User: The target is an OmpA-like domain-containing protein from Flavobacterium, possibly a single domain of it. Where does this nanobody sit on it?

Target: MKNINFYQNTFAITPESNEALNDLLFVMQNNPTLKIEIQGHICCVSSDRRKLSLERAKQVRRFLAAKGIELTRVSVTGFGINHPIYPIPEANEEQAAANRRVEIEILSK

Starting nanobody: QVQLVESGGGLVQAGGSLRLSCAASGFTTDVWRMEWYRQAPGKEREGVARILEEGHGTRYADSVKGRFTISRDNAKNTVYLQMNSLKPEDTAVYYCNVGYGTNSGLSFSYWGQGTQVTVSA

A model of the two together, with the target as the first chain:
Amino acid sequence: MKNINFYQNTFAITPESNEALNDLLFVMQNNPTLKIEIQGHICCVSSDRRKLSLERAKQVRRFLAAKGIELTRVSVTGFGINHPIYPIPEANEEQAAANRRVEIEILSK
Amino acid sequence: QVQLVESGGGLVQAGGSLRLSCAASGFTTDVWRMEWYRQAPGKEREGVARILEEGHGTRYADSVKGRFTISRDNAKNTVYLQMNSLKPEDTAVYYCNVGYGTNSGLSFSYWGQGTQVTVSA
């Protein structure tokens, strides 16, 4: 599964995510009424990490805003560890990377 | 254009069974995650069941384990929810939610419109 991804325990976006970020920008530019929610997630546990998941979502919104996308079209939320793909604690790094993600919910067209 | 078509809801007596379907179309890449949620009157929407690509990674809400089975047909991009031993507390609008990717690896999610399930005593 490809995704906009982050280095573990950070909101630093990996270089492998640049293509996905640019494609999100393209989608937003070519669909001017599209509204989305950017949803941040973390892996692994354990302490108060909801702030990190929100900051991940904010990084993606910040990228879009810097490229001219109106902030009214982009909401953000952080789910911490509350919506994992795989059960936490994860069985391996592949599962941890899958949980450590940003997802894009389409709110309206 | 992406589209979700839910079907199979209806009225059923307690102890009965229903099978919900959600057909996903218009996606340019594989739908990697398919989920069922439900929302009863006055309650928040809750997750019911989830299945990942290739049929592994199933997960169920505790309230439905042993009674509900999620499955998918990847060739048809369709997810099913077999609901057995239905109880009045299963009454809700059931929503399909899919997670899908694009060629560049974006991960989108999209909600269906919902199908009503009513379980009478």

Reply: The site includes the target's R101–I106 strand, its first four residues, helix residues E19, A20, D23 and L24, and the P84–P87 loop. The nanobody's CDR3 pairs with the strand through backbone hydrogen bonds, while CDR2 meets the loop. Numbering is sequential along each chain, with no antibody scheme. All structures and binding outcomes here are computed, and none has been measured.

User: What does S104W/S109R do to the starting design?

Reply: In CDR3, S104 lies against target E19 and hydrogen-bonds to D23, while S109 pairs with the backbone of target I104 and I106. The substitutions are predicted to weaken binding greatly. No reliable pose emerges, so the cause is unclear, though either larger side chain may crowd the interface.

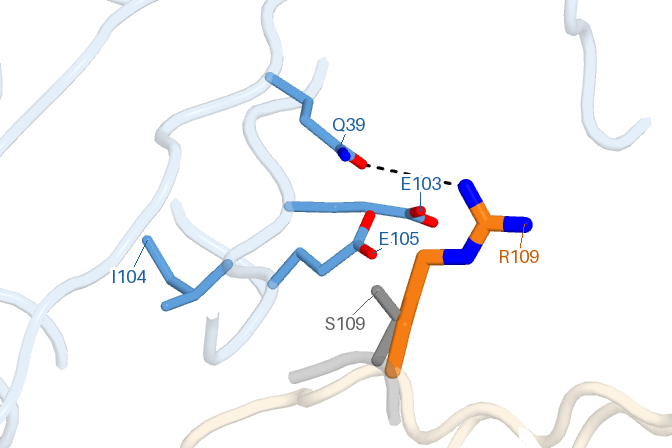
S109R is shown near target Q39, E103 and E105, with the old side chain gray, the new one orange and target residues blue. These views use one predicted model apiece and draw its polar contacts as dashes; some don't hold up in repeat predictions, and the text doesn't count them.

User: How about Y100L/N103F?

Reply: These CDR3 residues only graze the target, Y100 at I106 and N103 at K2. Computed binding goes down sharply, with no dependable placement. Such sparse contacts do not explain the loss; the original residues might help shape the loop.

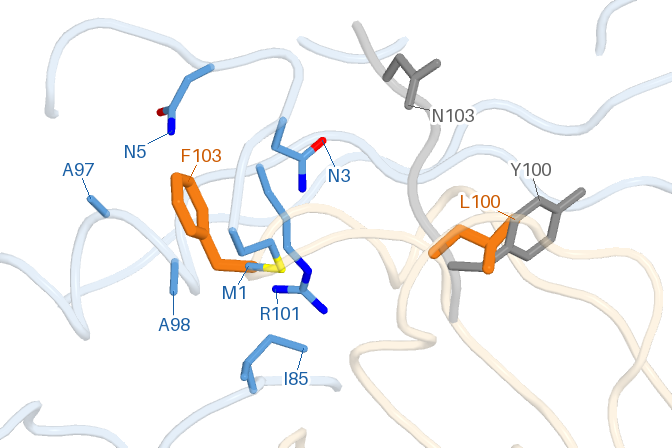
Y100L/N103F is overlaid on the earlier pose, with target M1, N3, I85 and R101.

User: And F108H/Y110M?

Reply: Further along CDR3, F108 rests on target L24, I104 and I106, and Y110 also leans on I106. This design is a far poorer predicted binder, and its pose is uncertain. Polar histidine probably suits that hydrophobic patch badly, but the methionine could also contribute.

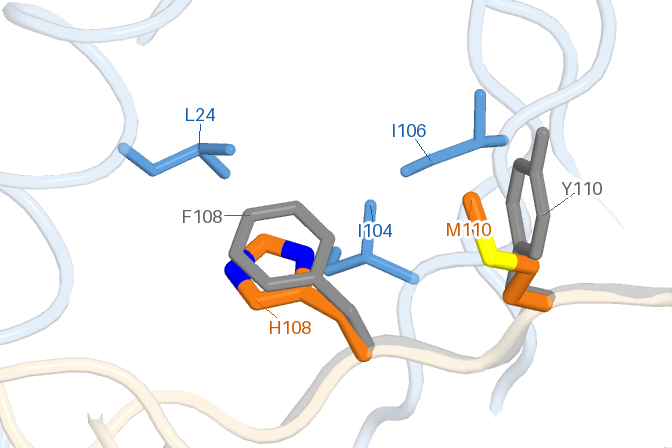
F108H/Y110M is superimposed on the earlier pose beside target L24, I104 and I106.

User: What happens with D30R/S107W?

Reply: D30 in CDR1 has no stable target contact, and S107 in CDR3 pairs with target I104 through its backbone. Computed binding goes up substantially, making this the working design. R30 brushes target M1. W107 keeps the pairing, covers target M1, R101 and E103, and hydrogen-bonds to K2's backbone, although binder G105 loses its bond to target N3. The indole's broad surface plausibly helps, but this design cannot divide the credit.

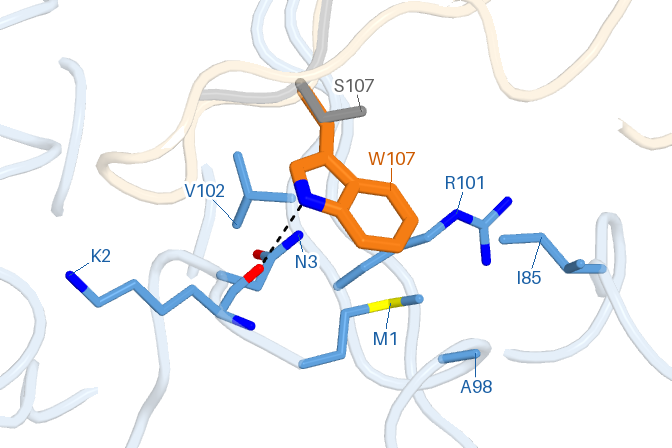
S107W is shown among target M1, K2, N3 and R101.

User: From there, what does F108G/Y110F do?

Reply: F108 touches target I104 and I106, while Y110 touches I106 and hydrogen-bonds to target K109. The design is expected to be a much weaker binder, and has no trustworthy pose. Glycine removes a hydrophobic ring and phenylalanine removes a hydroxyl, so either loss could matter.

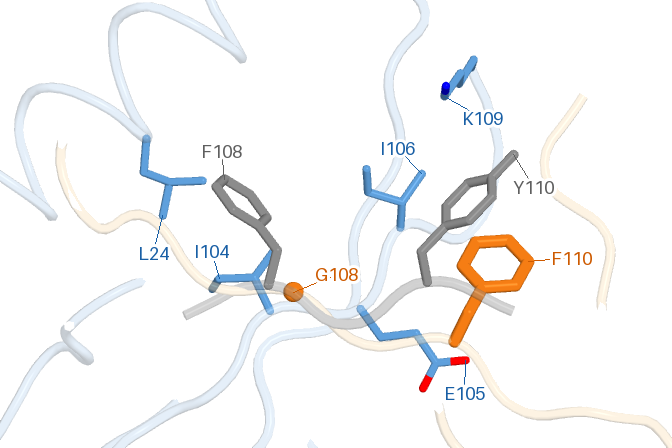
F108G/Y110F appears with target L24, I104, I106 and K109.

User: What about G105N alone?

Reply: This CDR3 glycine lightly touches target K2, N3, I4 and A20. Asparagine is predicted to weaken binding severely. It settles against target K2, but binder S104 loses contact with E19, and W107 loses its bond to K2's backbone. The loop probably needs glycine's small size or backbone freedom to position these neighbours.

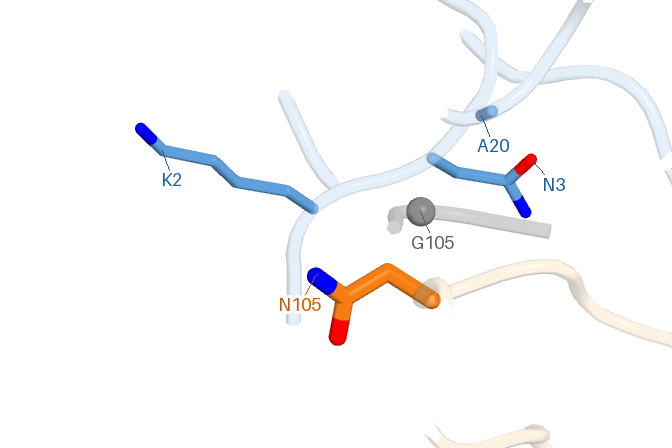
G105N is shown beside target K2, N3 and A20.

User: How does S104Y/W107D fare?

Reply: S104 contacts target E19 and D23; W107 covers target M1, R101 and E103 and bonds to the K2 and I104 backbones. Computed binding drops steeply, leaving no credible pose. Aspartate removes the indole and may repel target E103, while tyrosine may fit poorly against the helix.

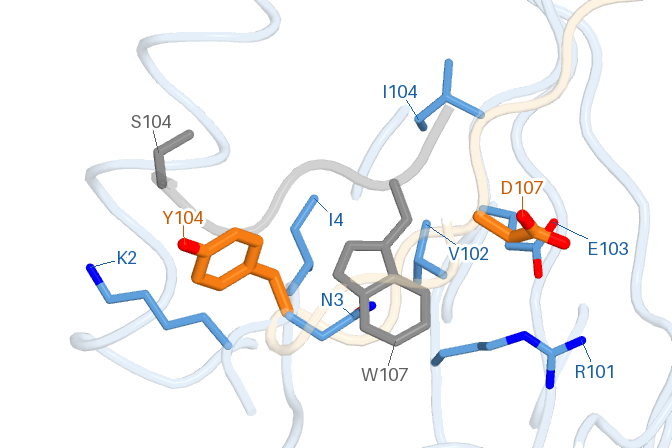
S104Y/W107D is laid onto the earlier pose near target K2, R101, E103 and I104.

User: And W107S/Y110D?

Reply: W107 spans the target's N-terminus and strand, and Y110 contacts target I106 and K109. This design is predicted to bind worse than the working design. S107 retains only the backbone pairing, while D110 still touches I106 and forms a salt bridge with K109. That charge pair apparently cannot make up for the lost aromatic surface.

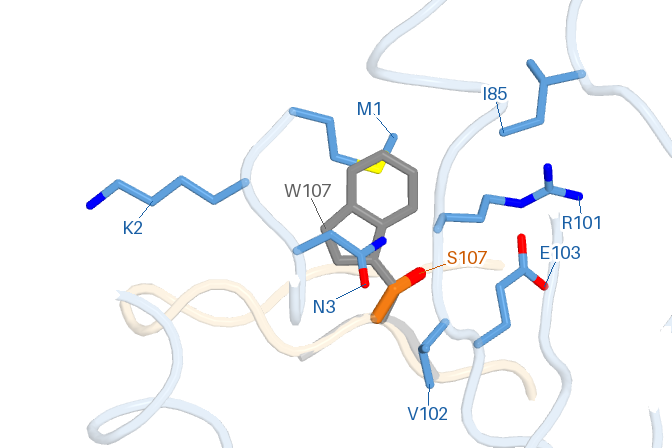
W107S is shown with target M1, K2, R101 and E103.

User: What comes of R50Q/G99L?

Reply: R50 in CDR2 hydrogen-bonds to the backbone of target I85, and G99 in CDR3 makes no lasting contact. The pair is predicted to strengthen binding and joins the working design. Q50 only skims target P84 and I85, while L99 rests against target E103. Leucine may fill unused space, though its effect cannot be separated from that of removing arginine.

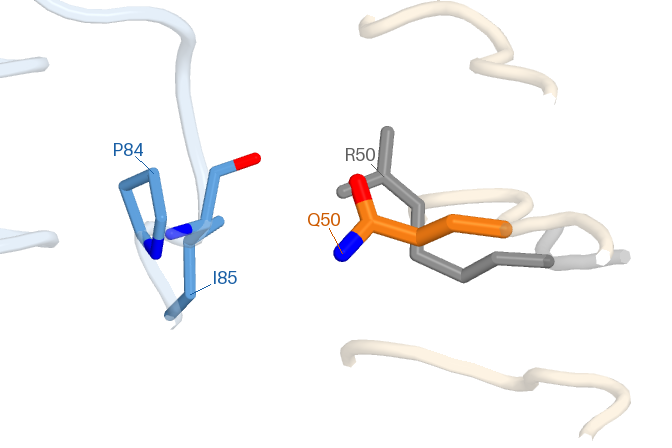
R50Q appears next to target P84 and I85.

User: What does S104G/Y110S do on that background?

Reply: S104 still meets target E19 and D23, and Y110 lies on target I106 and K109. The result is a much poorer predicted binder. Both smaller residues make only glancing contact. Binder L52 also leaves target Y86, and W107 loses its bond to target K2, suggesting that the interface loosens beyond the substituted positions.

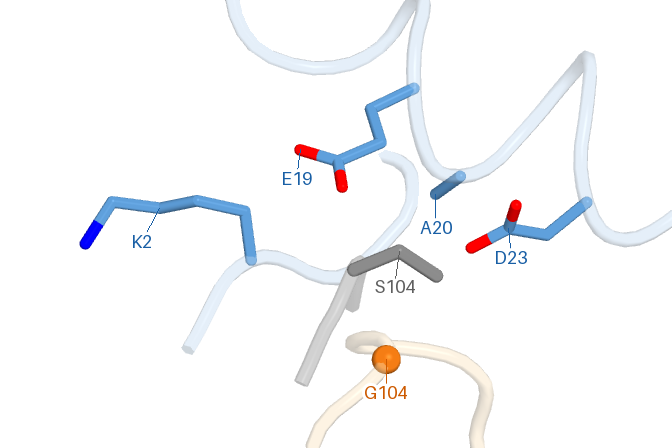
S104G is shown near target K2, E19, A20 and D23.

User: How about L52I/S104Q?

Reply: L52 in CDR2 sits against target I85 and Y86, and S104 hydrogen-bonds to target D23. Computed binding falls a long way, and the placement becomes unreliable. Isoleucine branches closer to the backbone and glutamine is longer than serine, so either may spoil the fit despite similar chemistry.

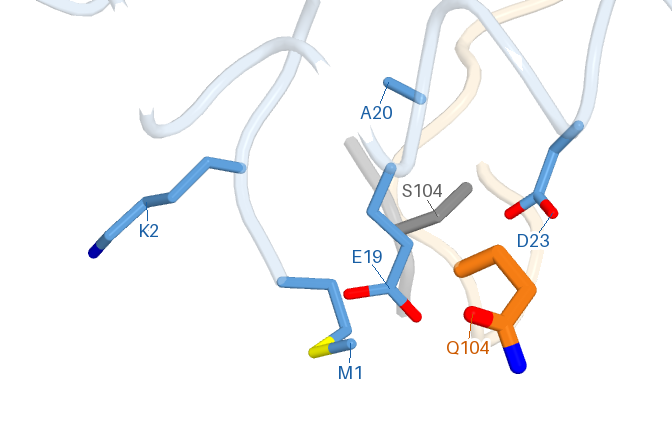
S104Q appears with target K2, E19, A20 and D23.

User: And S104Y/Y110V?

Reply: S104 engages target E19 and D23, while Y110 covers target I106 and K109. This design is predicted to bind far worse. Y104 lies on target D23, F26 and V27 without serine's hydrogen bond, and V110 has no persistent contact. The new helix contacts seem insufficient to offset those losses.

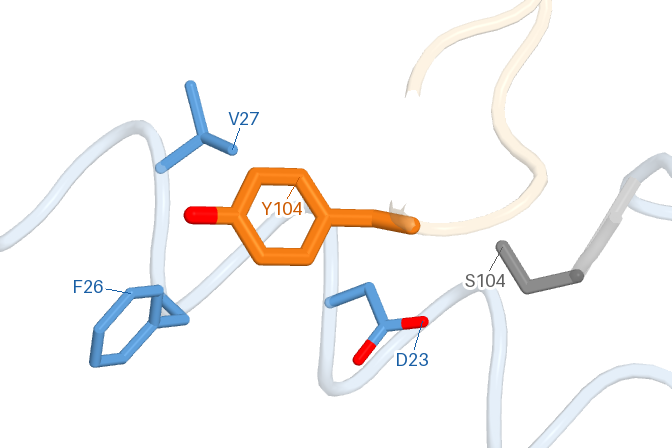
S104Y is shown by target D23, F26 and V27, with the earlier binder laid onto the new pose.

User: What about W107H alone?

Reply: In the working design, W107 rests on target M1 and N3 and bonds to the K2 and I104 backbones. With histidine, computed binding goes down. H107 keeps all these contacts and adds a hydrogen bond to N3, so the contacts alone do not explain it. Tryptophan's larger, more hydrophobic ring probably buries this surface better.

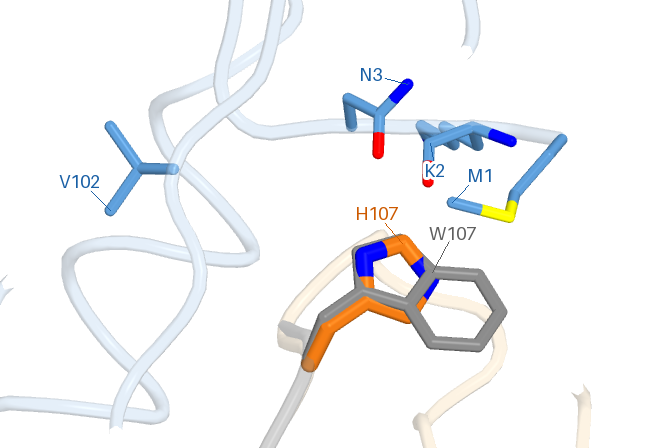
W107H is shown among target M1, K2, N3 and V102.

User: What happens with G101P?

Reply: G101 in CDR3 has no consistent contact with the target. The proline design is a better predicted binder and becomes the working design. P101 touches target M1, and binder Q50 and R59 gain hydrogen bonds to target I85's backbone, although F108 loses target L24 and Y110 loses target K109. Proline may both add nonpolar contact and stiffen the loop in a useful shape.

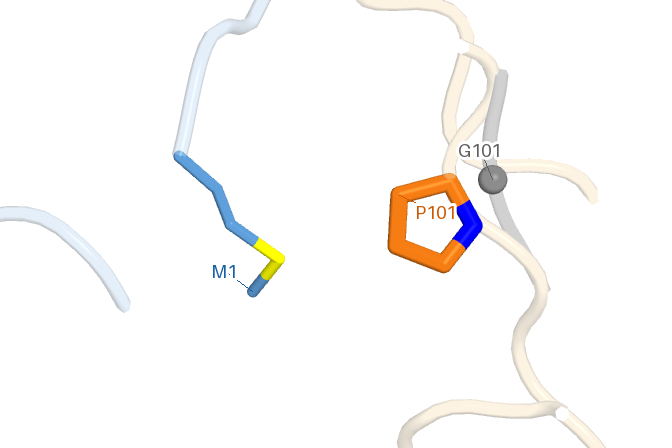
G101P appears beside target M1.

User: From there, how does L106W/S109N fare?

Reply: L106 in CDR3 lies on target A20, D23 and L24, and S109 pairs with the target strand. The design is expected to be a weaker binder. W106 reaches further among target I4, L21, V60 and V102 and bonds to A20's backbone, while N109 adds hydrogen bonds to target Q39 and E103. Binder Y110 regains target K109, but Q50, P101 and S104 lose their interactions with target I85, M1 and E19, respectively. Accommodating the larger residues may shift the rest of the binder.

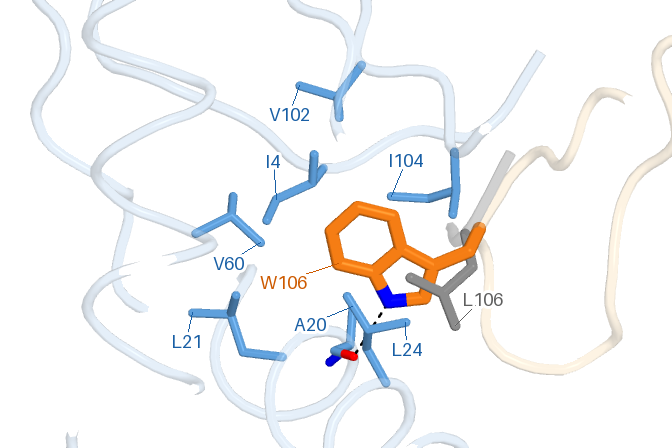
L106W is shown among target I4, A20, L21, L24, V60 and V102.

User: What does P101L/S104D do?

Reply: P101 touches target M1, and S104 sits by target E19 and D23. These substitutions are predicted to weaken binding drastically, and no convincing pose remains. Aspartate would bring negative charge near two acidic residues, while leucine would release proline's backbone constraint. Either could be responsible.

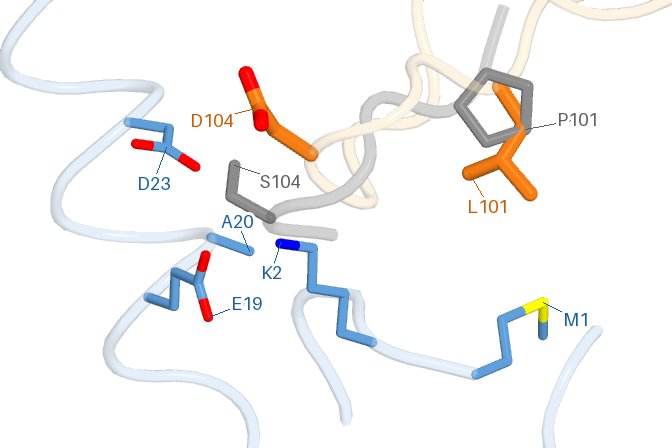
P101L/S104D appears with target M1, K2, E19 and D23.

User: And S109I/Y110R?

Reply: S109 pairs with target I104 and I106, and Y110 leans on I106. Computed binding goes down markedly. I109 keeps the pairing and touches target E103 and E105; R110 stays on I106 but comes close to the positive target K109. Binder Q50 and R59 lose their bonds to target I85, and R59 leaves target P87. Charge repulsion or a shift caused by isoleucine could account for the drop.

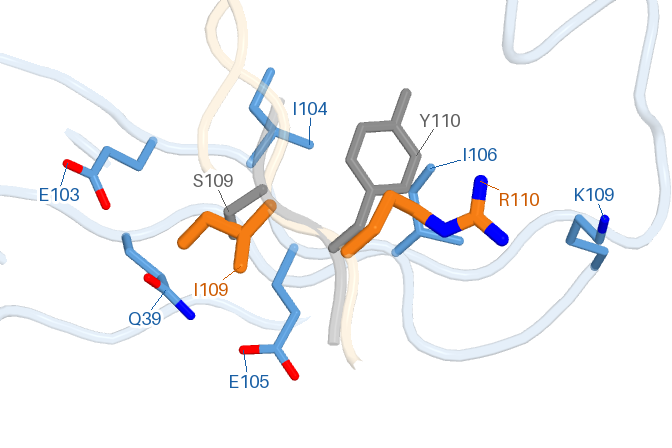
S109I/Y110R is shown along target E103, E105, I106 and K109.

User: Which design is best overall?

Reply: The working design carrying D30R/R50Q/G99L/G101P/S107W is predicted to bind far better than the start, with a confidently modelled interface.

Its sequence is: QVQLVESGGGLVQAGGSLRLSCAASGFTTRVWRMEWYRQAPGKEREGVAQILEEGHGTRYADSVKGRFTISRDNAKNTVYLQMNSLKPEDTAVYYCNVLYPTNSGLWFSYWGQGTQVTVSA

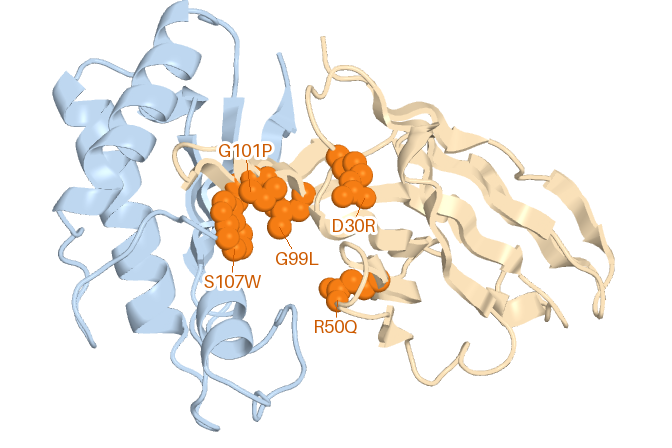
The whole complex shows the target in pale blue and the binder in pale orange, with side chains that differ from the start as orange spheres.

User: What does this target want from a binder?

Reply: The predictions favor a CDR3 whose backbone at 107 and 109 pairs with target I104 and I106. Single substitutions give the clearest side-chain preferences in the binder: tryptophan over histidine at 107 and proline over glycine at 101, both against target M1, and glycine over asparagine at 105.

Less certainly, because the evidence comes from paired substitutions, they favor a small hydrogen-bonding serine at 104 facing target D23, serine at 109, leucines at 99 and 106, and aromatic F108 and Y110 over target I106. In the model, binder Q50, L52 and R59 hold the target's P84–P87 loop, while the unvaried R33 and W111 engage target E103 and E105.

The predictions argue against stripping the aromatics, adding bulk at binder 104, 106 or 109, and placing like charges beside target D23 or K109. New local contacts can accompany poorer computed binding when interactions elsewhere are lost.